# Editing a minibinder against a streptococcal protein

The target is a prolyl-tRNA synthetase associated domain-containing protein from Streptococcus.

Target sequence: MLYTSDIFTDKPDTFQSELQENVYHVLEELSISYQRVETAPVISMEDCKAIDEKLNMKMVKTLFLCNRQKTKFYLFVTEGEKTFETKAFSQALEIARVSFVPKELFEEMLQTKIGAATIFSALVDKENKIQVVLDSDILANDYYGCSDGTRTGYLKLKTDDVMRKFLTFAKHEPLIIEV

Starting binder: MPSSDYTREEFLAYARALADLRRERGGRSLEEVFEELARRIGIRFTEDEAFAFIQILDAVGDPERAVEQYREVFLD

The two are predicted to dock like this:
Amino acid sequence: MLYTSDIFTDKPDTFQSELQENVYHVLEELSISYQRVETAPVISMEDCKAIDEKLNMKMVKTLFLCNRQKTKFYLFVTEGEKTFETKAFSQALEIARVSFVPKELFEEMLQTKIGAATIFSALVDKENKIQVVLDSDILANDYYGCSDGTRTGYLKLKTDDVMRKFLTFAKHEPLIIEV
Amino acid sequence: MPSSDYTREEFLAYARALADLRRERGGRSLEEVFEELARRIGIRFTEDEAFAFIQILDAVGDPERAVEQYREVFLD
Repeated sequence: MLYTSDIFTDKPDTFQSELQENVYHVLEELSISYQRVETAPVISMEDCKAIDEKLNMKMVKTLFLCNRQKTKFYLFVTEGEKTFETKAFSQALEIARVSFVPKELFEEMLQTKIGAATIFSALVDKENKIQVVLDSDILANDYYGCSDGTRTGYLKLKTDDVMRKFLTFAKHEPLIIEV
Repeated sequence: MPSSDYTREEFLAYARALADLRRERGGRSLEEVFEELARRIGIRFTEDEAFAFIQILDAVGDPERAVEQYREVFLD
């Protein structure tokens, strides 16, 4: 069974990364309320179900994609249980077939690791190289569940606060698609 | 980018073993999981192949679909 902490509503005492620290700083600067848990390292979707149960939420799936030339980058957010299809994604955006971002670029551009991709990486994309793309299905959920940029910290936020307050602050206007 | 040295059946064996090893999790790193996979099934992906495959498996949630999408994106 995955270890999870009690629910907290304030930031951690210490941070594991600069991205994690920036996440909590921004949430507090924007007066965005959240619930969070600390966990043992998450490596599977089954671990995510334990977290969803603790926080009473549905964690989103966040995918980092690129064109074959690696000159266009997409941070795609969809429902955690929804199957991803590259063809459907590319067709919805009317672009050539996308691929998955390789390890070095992934870690450099998002400042996190596989399994900890998060919409909050938009904070570090100062040159706006990443297009945020949202599955319209996640907009129907009142709450948004995601990583805090680590595989040991997980957040529950209001969807509207992420979409209206955070993305505006991060200067990343999302594209909304149906897949 | 990932190579195509293995058959569909070999990729599927890899995907299923990976799913099984993740259920057996006892604090293993991803690197430890990959090393165990090589031992169990005699298939060793490069780091790039393994990174790509785990992303796809997480995206699609099903070993069979993950193999099909991996082959479609990288091997076709």

Every structure and binding effect described here is a computed prediction, not a measurement.

## Phe11Arg, Gly26Pro, Asp58Phe and Val60Thr

Q: How does a mutant combining these edits fare?

A: It comes out ahead in the prediction and becomes the baseline. In binder helix 3, Asp58 only grazed target Lys61, whereas Phe58 rests against Ser44, Met45, Lys61 and Leu63. Binder Pro26 and Thr60 touch the target lightly, and Arg11 stays clear. Burying the ring is a plausible benefit, though no edit is tested alone.

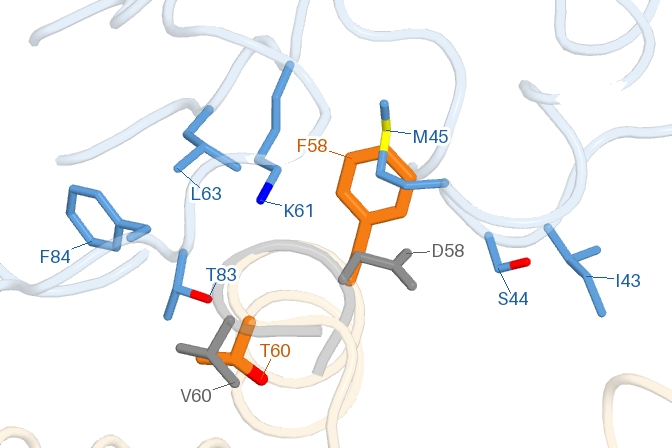
Asp58Phe and Val60Thr, old side chains gray and new ones orange, with target Met45, Lys61, Leu63 and Phe84 in blue. In every panel, a dashed line is a polar contact in that particular model; only those that persist from model to model count as bonds in the text.

## Thr60Ile and Asp76Gln

Q: What follows from making position 60 hydrophobic and neutralizing the last side chain?

A: The prediction puts this mutant far behind. Ile60 skims target Thr83 and Phe84 as threonine did, while Gln76 loses a faint contact with target Arg97. Binder Phe58 also leaves target Leu63, which may contribute.

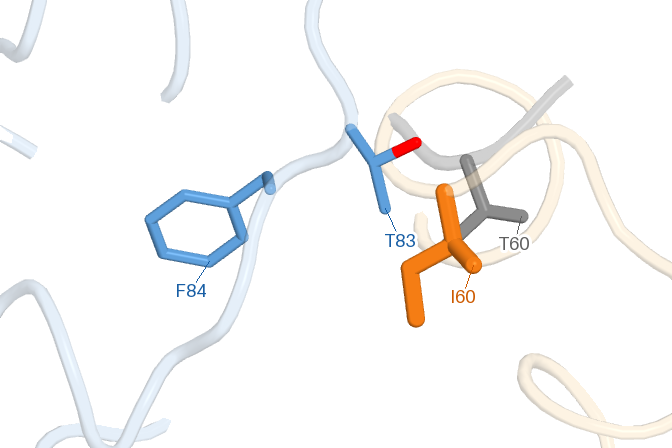
Thr60Ile beside target Thr83 and Phe84.

## Ile54Trp, Ala59Val, Gln69Tyr and Val73Tyr

Q: How do larger side chains in helices 3 and 4 compare?

A: They come out far behind in the prediction. Trp54 adds target Ile43, but Val59 loses alanine's backbone hydrogen bond to target Phe84. Tyr69 and Tyr73 give up hydrogen bonds to target Thr86 and Arg97, respectively, and binder Phe58 leaves Leu63. The added bulk may spoil a close fit.

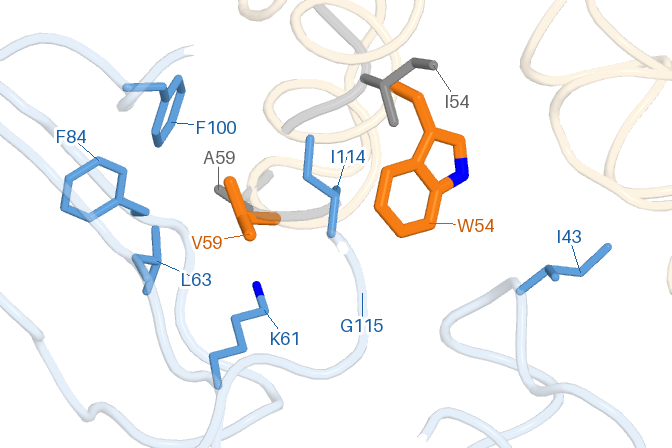
Ala59Val and Ile54Trp with target Ile43, Leu63, Phe84, Phe100 and Ile114.

## Phe51Tyr and Phe74Tyr

Q: What does a hydroxyl on each ring do?

A: This mutant moves ahead in the prediction and is the new baseline. Phe74 had no lasting contact, but Tyr74 lies against target Ser99 and hydrogen-bonds to the backbone of Phe100. Tyr51 keeps target Lys103 and Ile114 while losing Pro102 and Phe106. The new hydrogen bond may explain the gain, but the edits are not separated.

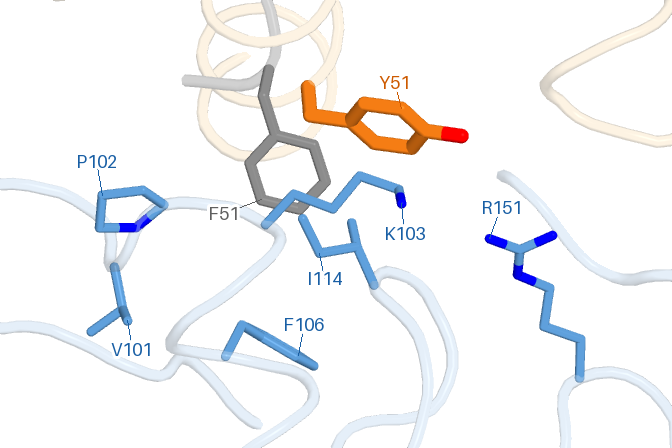
Phe51Tyr among target Pro102, Lys103, Phe106 and Ile114.

## Ala15Leu and Ile43Leu

Q: What happens with leucines in the binder's first helix and a loop?

A: In the prediction, the mutant falls behind. Neither position engages the target before or after. Elsewhere, binder Leu30 leaves target Ile43 and binder Glu31 loses its salt bridge to Arg151, suggesting an indirect effect on helix 2.

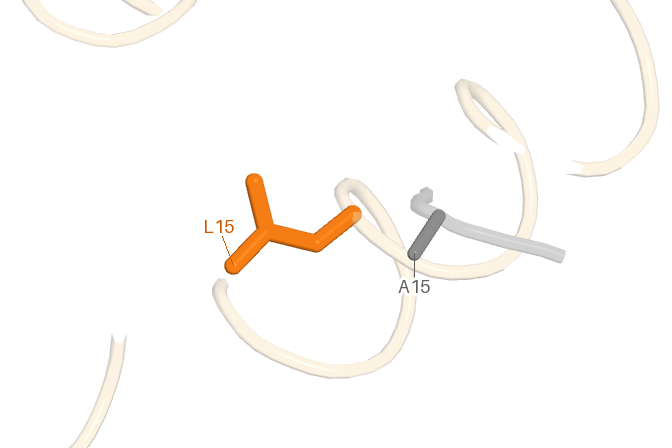
Ala15Leu, with the old binder laid onto the new pose and no target residue close enough to draw.

## Val33Ala

Q: How does trimming this helix 2 side chain turn out?

A: Alanine comes out behind in the prediction. Val33 brushed target Ile43, and Ala33 no longer does. Even this light hydrophobic contact may matter, or valine may support the binder's own fold.

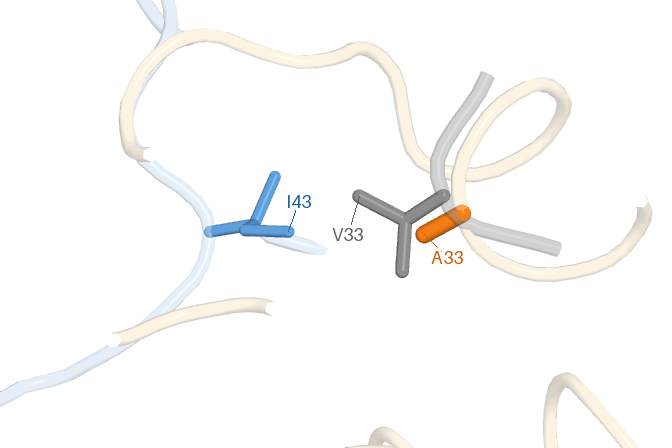
Val33Ala beside target Ile43.

## Arg22Asn and Leu30Phe

Q: Where do a shorter residue in helix 1 and a ring in helix 2 leave the design?

A: They come out about level in the prediction, so the baseline stays. Asn22 trades arginine's salt bridge to target Asp47 for contact with Ser44. Phe30 adds target Ile114, while binder Glu31 loses its bridge to Arg151. Gains and losses may cancel.

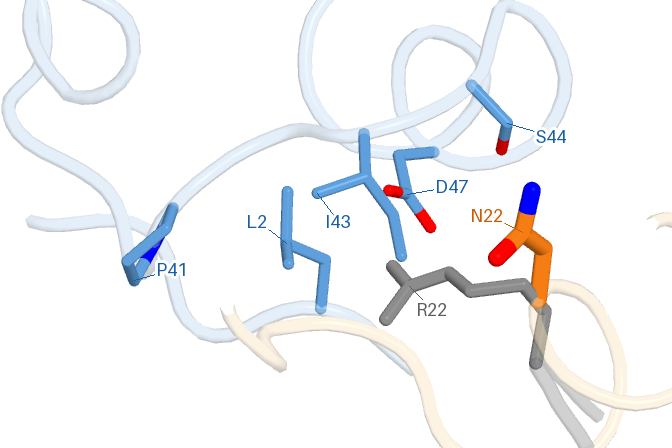
Arg22Asn near target Ile43, Ser44 and Asp47.

## Arg16Glu and Gln69Leu

Q: What comes of a charge reversal in helix 1 and a leucine in helix 4?

A: The mutant lands far behind in the prediction. Position 16 stays off the target. Gln69 hydrogen-bonded to target Phe84, Glu85 and Thr86; Leu69 touches Thr86 and Phe100, but its side chain cannot form such bonds. Binder Phe58 also shifts off Lys61 and Leu63. Together with the Tyr69 mutant, this suggests the site suits glutamine's amide.

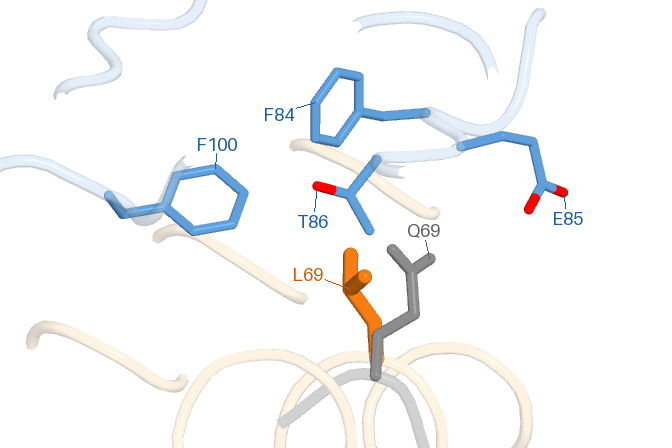
Gln69Leu with target Phe84, Glu85, Thr86 and Phe100.

## Arg28Leu

Q: How does leucine compare with arginine in this binder loop?

A: Leucine comes out ahead in the prediction and joins the baseline. Both residues only graze target Pro41 and Ile43, so direct contacts explain little. Binder Arg22 gains a hydrogen bond to the backbone of Pro41, perhaps because the loop settles differently.

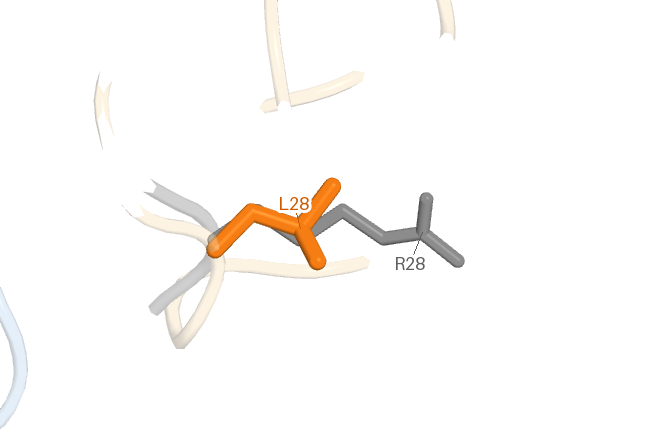
Arg28Leu, with no target residue close enough to draw.

## Leu30Asp, Gln55Tyr, Ala59Asn and Glu72Val

Q: What is the effect of edits spread over helices 2 to 4?

A: The prediction leaves them far behind. The binder shifts on the target. Asp30 bridges to target Arg151 but abandons Ile43 and approaches the like-charged Glu107. Tyr55 swaps a hydrogen bond to Val101's backbone for one to Phe64's. Asn59 loses target Phe84 and Phe100, and Val72 loses the salt bridge to Arg97. No single cause can be assigned.

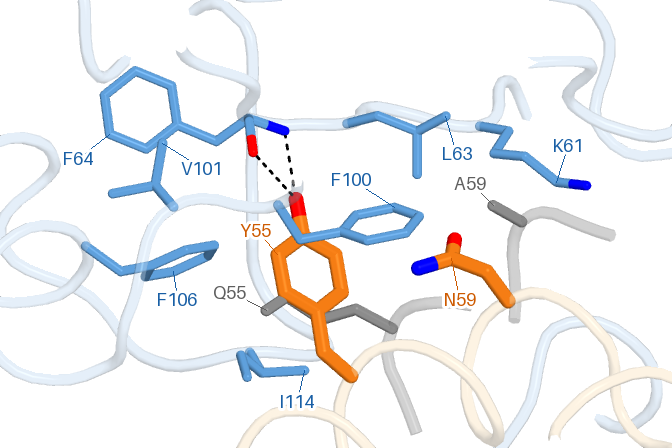
Gln55Tyr and Ala59Asn with target Leu63, Phe64, Phe100 and Val101.

## Glu31Gln and Glu47Phe

Q: What happens when both binder glutamates are replaced?

A: This mutant finishes far behind in the prediction. Glu31 paired with target Arg151, and Glu47 lay against target Lys103. Removing acids beside these basic residues may be costly, but the modelled placement is too uncertain to describe new contacts.

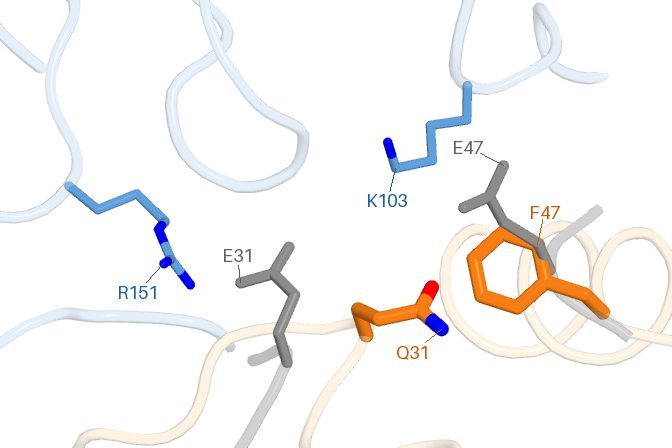
Glu47Phe and Glu31Gln with target Lys103 and Arg151.

## Glu31Tyr and Phe58Arg

Q: How does the binder fare with a ring at 31 and a positive charge at 58?

A: It drops far behind in the prediction. Tyr31 loses the bridge to target Arg151. Arg58 hydrogen-bonds to the backbone of target Ile43 but gives up Ser44, Met45 and Leu63, probably a poor trade at a largely hydrophobic patch. Binder Arg22 also loses Pro41 and Asp47.

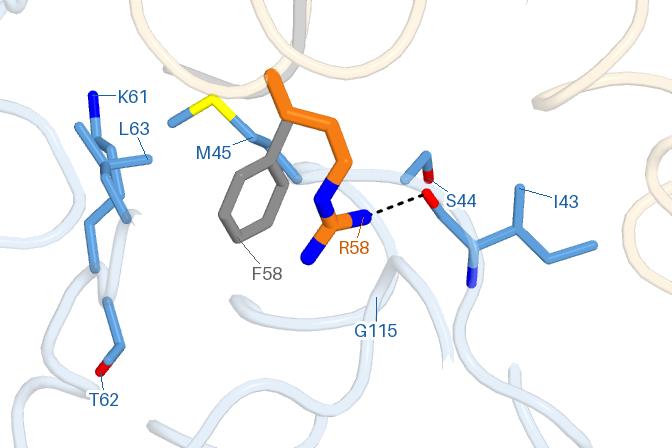
Phe58Arg near target Ile43, Ser44, Met45 and Leu63.

## Glu47Gln and Phe58His

Q: What about replacements closer in shape to the originals?

A: They come out behind in the prediction. Gln47 loses target Lys103, and His58 rests only on target Lys61. Like aspartate and arginine, this more polar residue fails to cover Met45 and Leu63, although either edit could account for the decline.

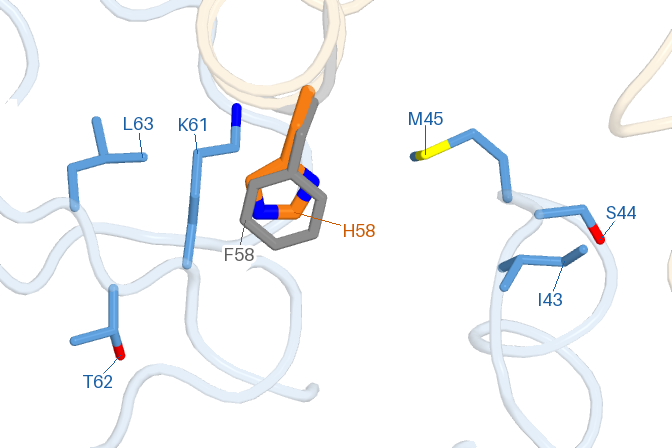
Phe58His with target Met45, Lys61 and Leu63.

## Leu28Arg and Glu47Met

Q: What results from restoring arginine at 28 alongside methionine at 47?

A: The pair trails far behind in the prediction. Arg28 just reaches target Ile43, Met47 loses target Lys103, and binder Arg22 lets go of Pro41 and Asp47. Arginine at 28 has already compared unfavorably with leucine, so methionine cannot take all the blame.

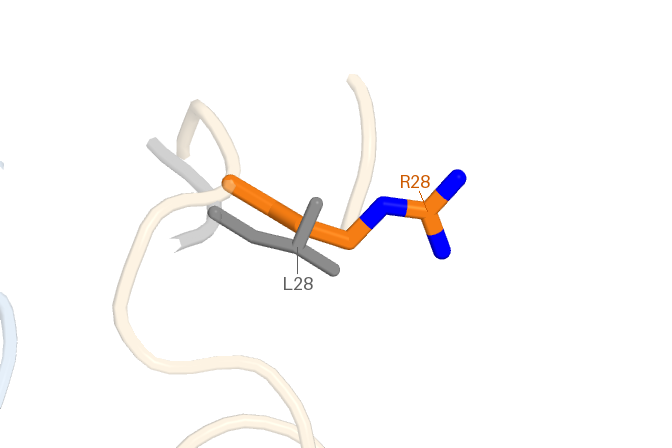
Leu28Arg, with no target residue near enough to show.

## Glu31Gln

Q: What does this edit do by itself?

A: It comes out behind in the prediction. Glutamine keeps glutamate's shape but loses the salt bridge to target Arg151, suggesting that the charge matters. Binder Glu72 also loses its bridge to Arg97. The drop is smaller than with Glu47Phe included, so that edit appears to carry its own cost.

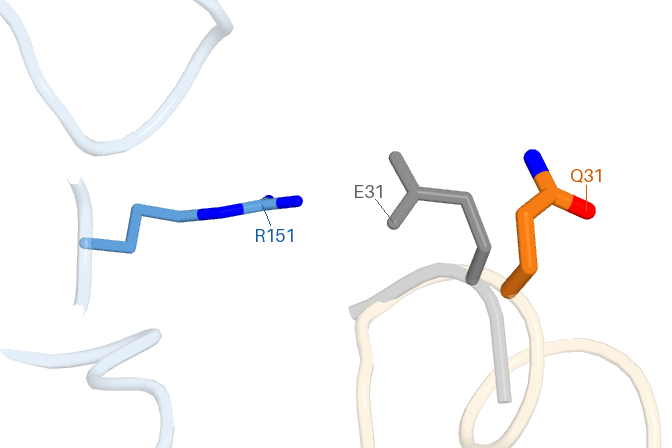
Glu31Gln beside target Arg151.

## Tyr51Trp

Q: How does a larger ring in helix 3 perform?

A: Tryptophan ends up far behind in the prediction. It keeps target Lys103 and Ile114 and reaches Arg151, but binder Glu31 loses its bridge to that arginine and binder Tyr74 leaves Ser99. The double ring may crowd a site that accommodates phenylalanine or tyrosine.

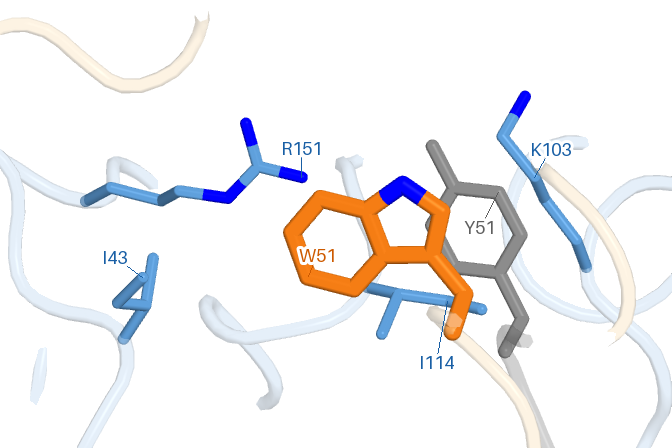
Tyr51Trp among target Ile43, Lys103, Ile114 and Arg151.

## The overall best design

The best design carries Phe11Arg, Gly26Pro, Arg28Leu, Phe51Tyr, Asp58Phe, Val60Thr and Phe74Tyr. It comes out far ahead of the start in the prediction, with a confidently modelled interface.

Final binder: MPSSDYTREERLAYARALADLRRERPGLSLEEVFEELARRIGIRFTEDEAYAFIQILFATGDPERAVEQYREVYLD

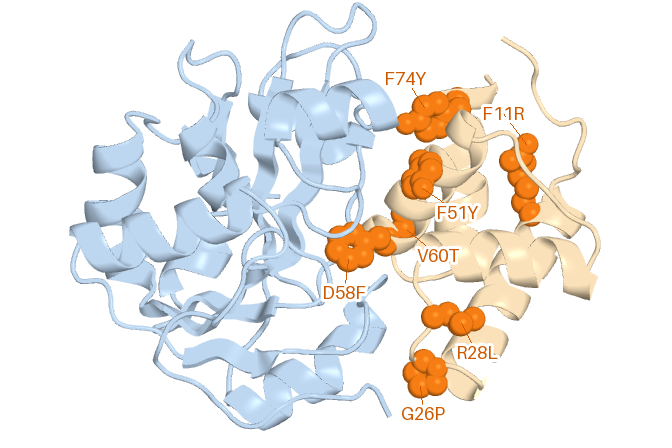
The final complex, with the target pale blue, the binder pale orange and side chains that differ from the start as orange spheres.

## What this target wants

The predictions favor a closely fitted helix 3: Phe58 over target Met45 and Leu63, a small Ala59 against Phe84 and Phe100, Gln55 bonding to Val101's backbone, and a single aromatic ring at 51 beside Lys103 and Ile114. In helix 4, they favor Gln69 and Tyr74, which hydrogen-bond to the target's backbone.

Around this core, the favored design has acids at binder 31 and 47 facing target Arg151 and Lys103, and hydrophobic residues at 28, 30 and 33 near target Ile43.

The clearest edits to avoid, each tested alone, are Tyr51Trp, Glu31Gln and Val33Ala. Combined edits also argue, less firmly, against polar residues at 58, larger ones at 59, and replacing Glu47 or Gln69.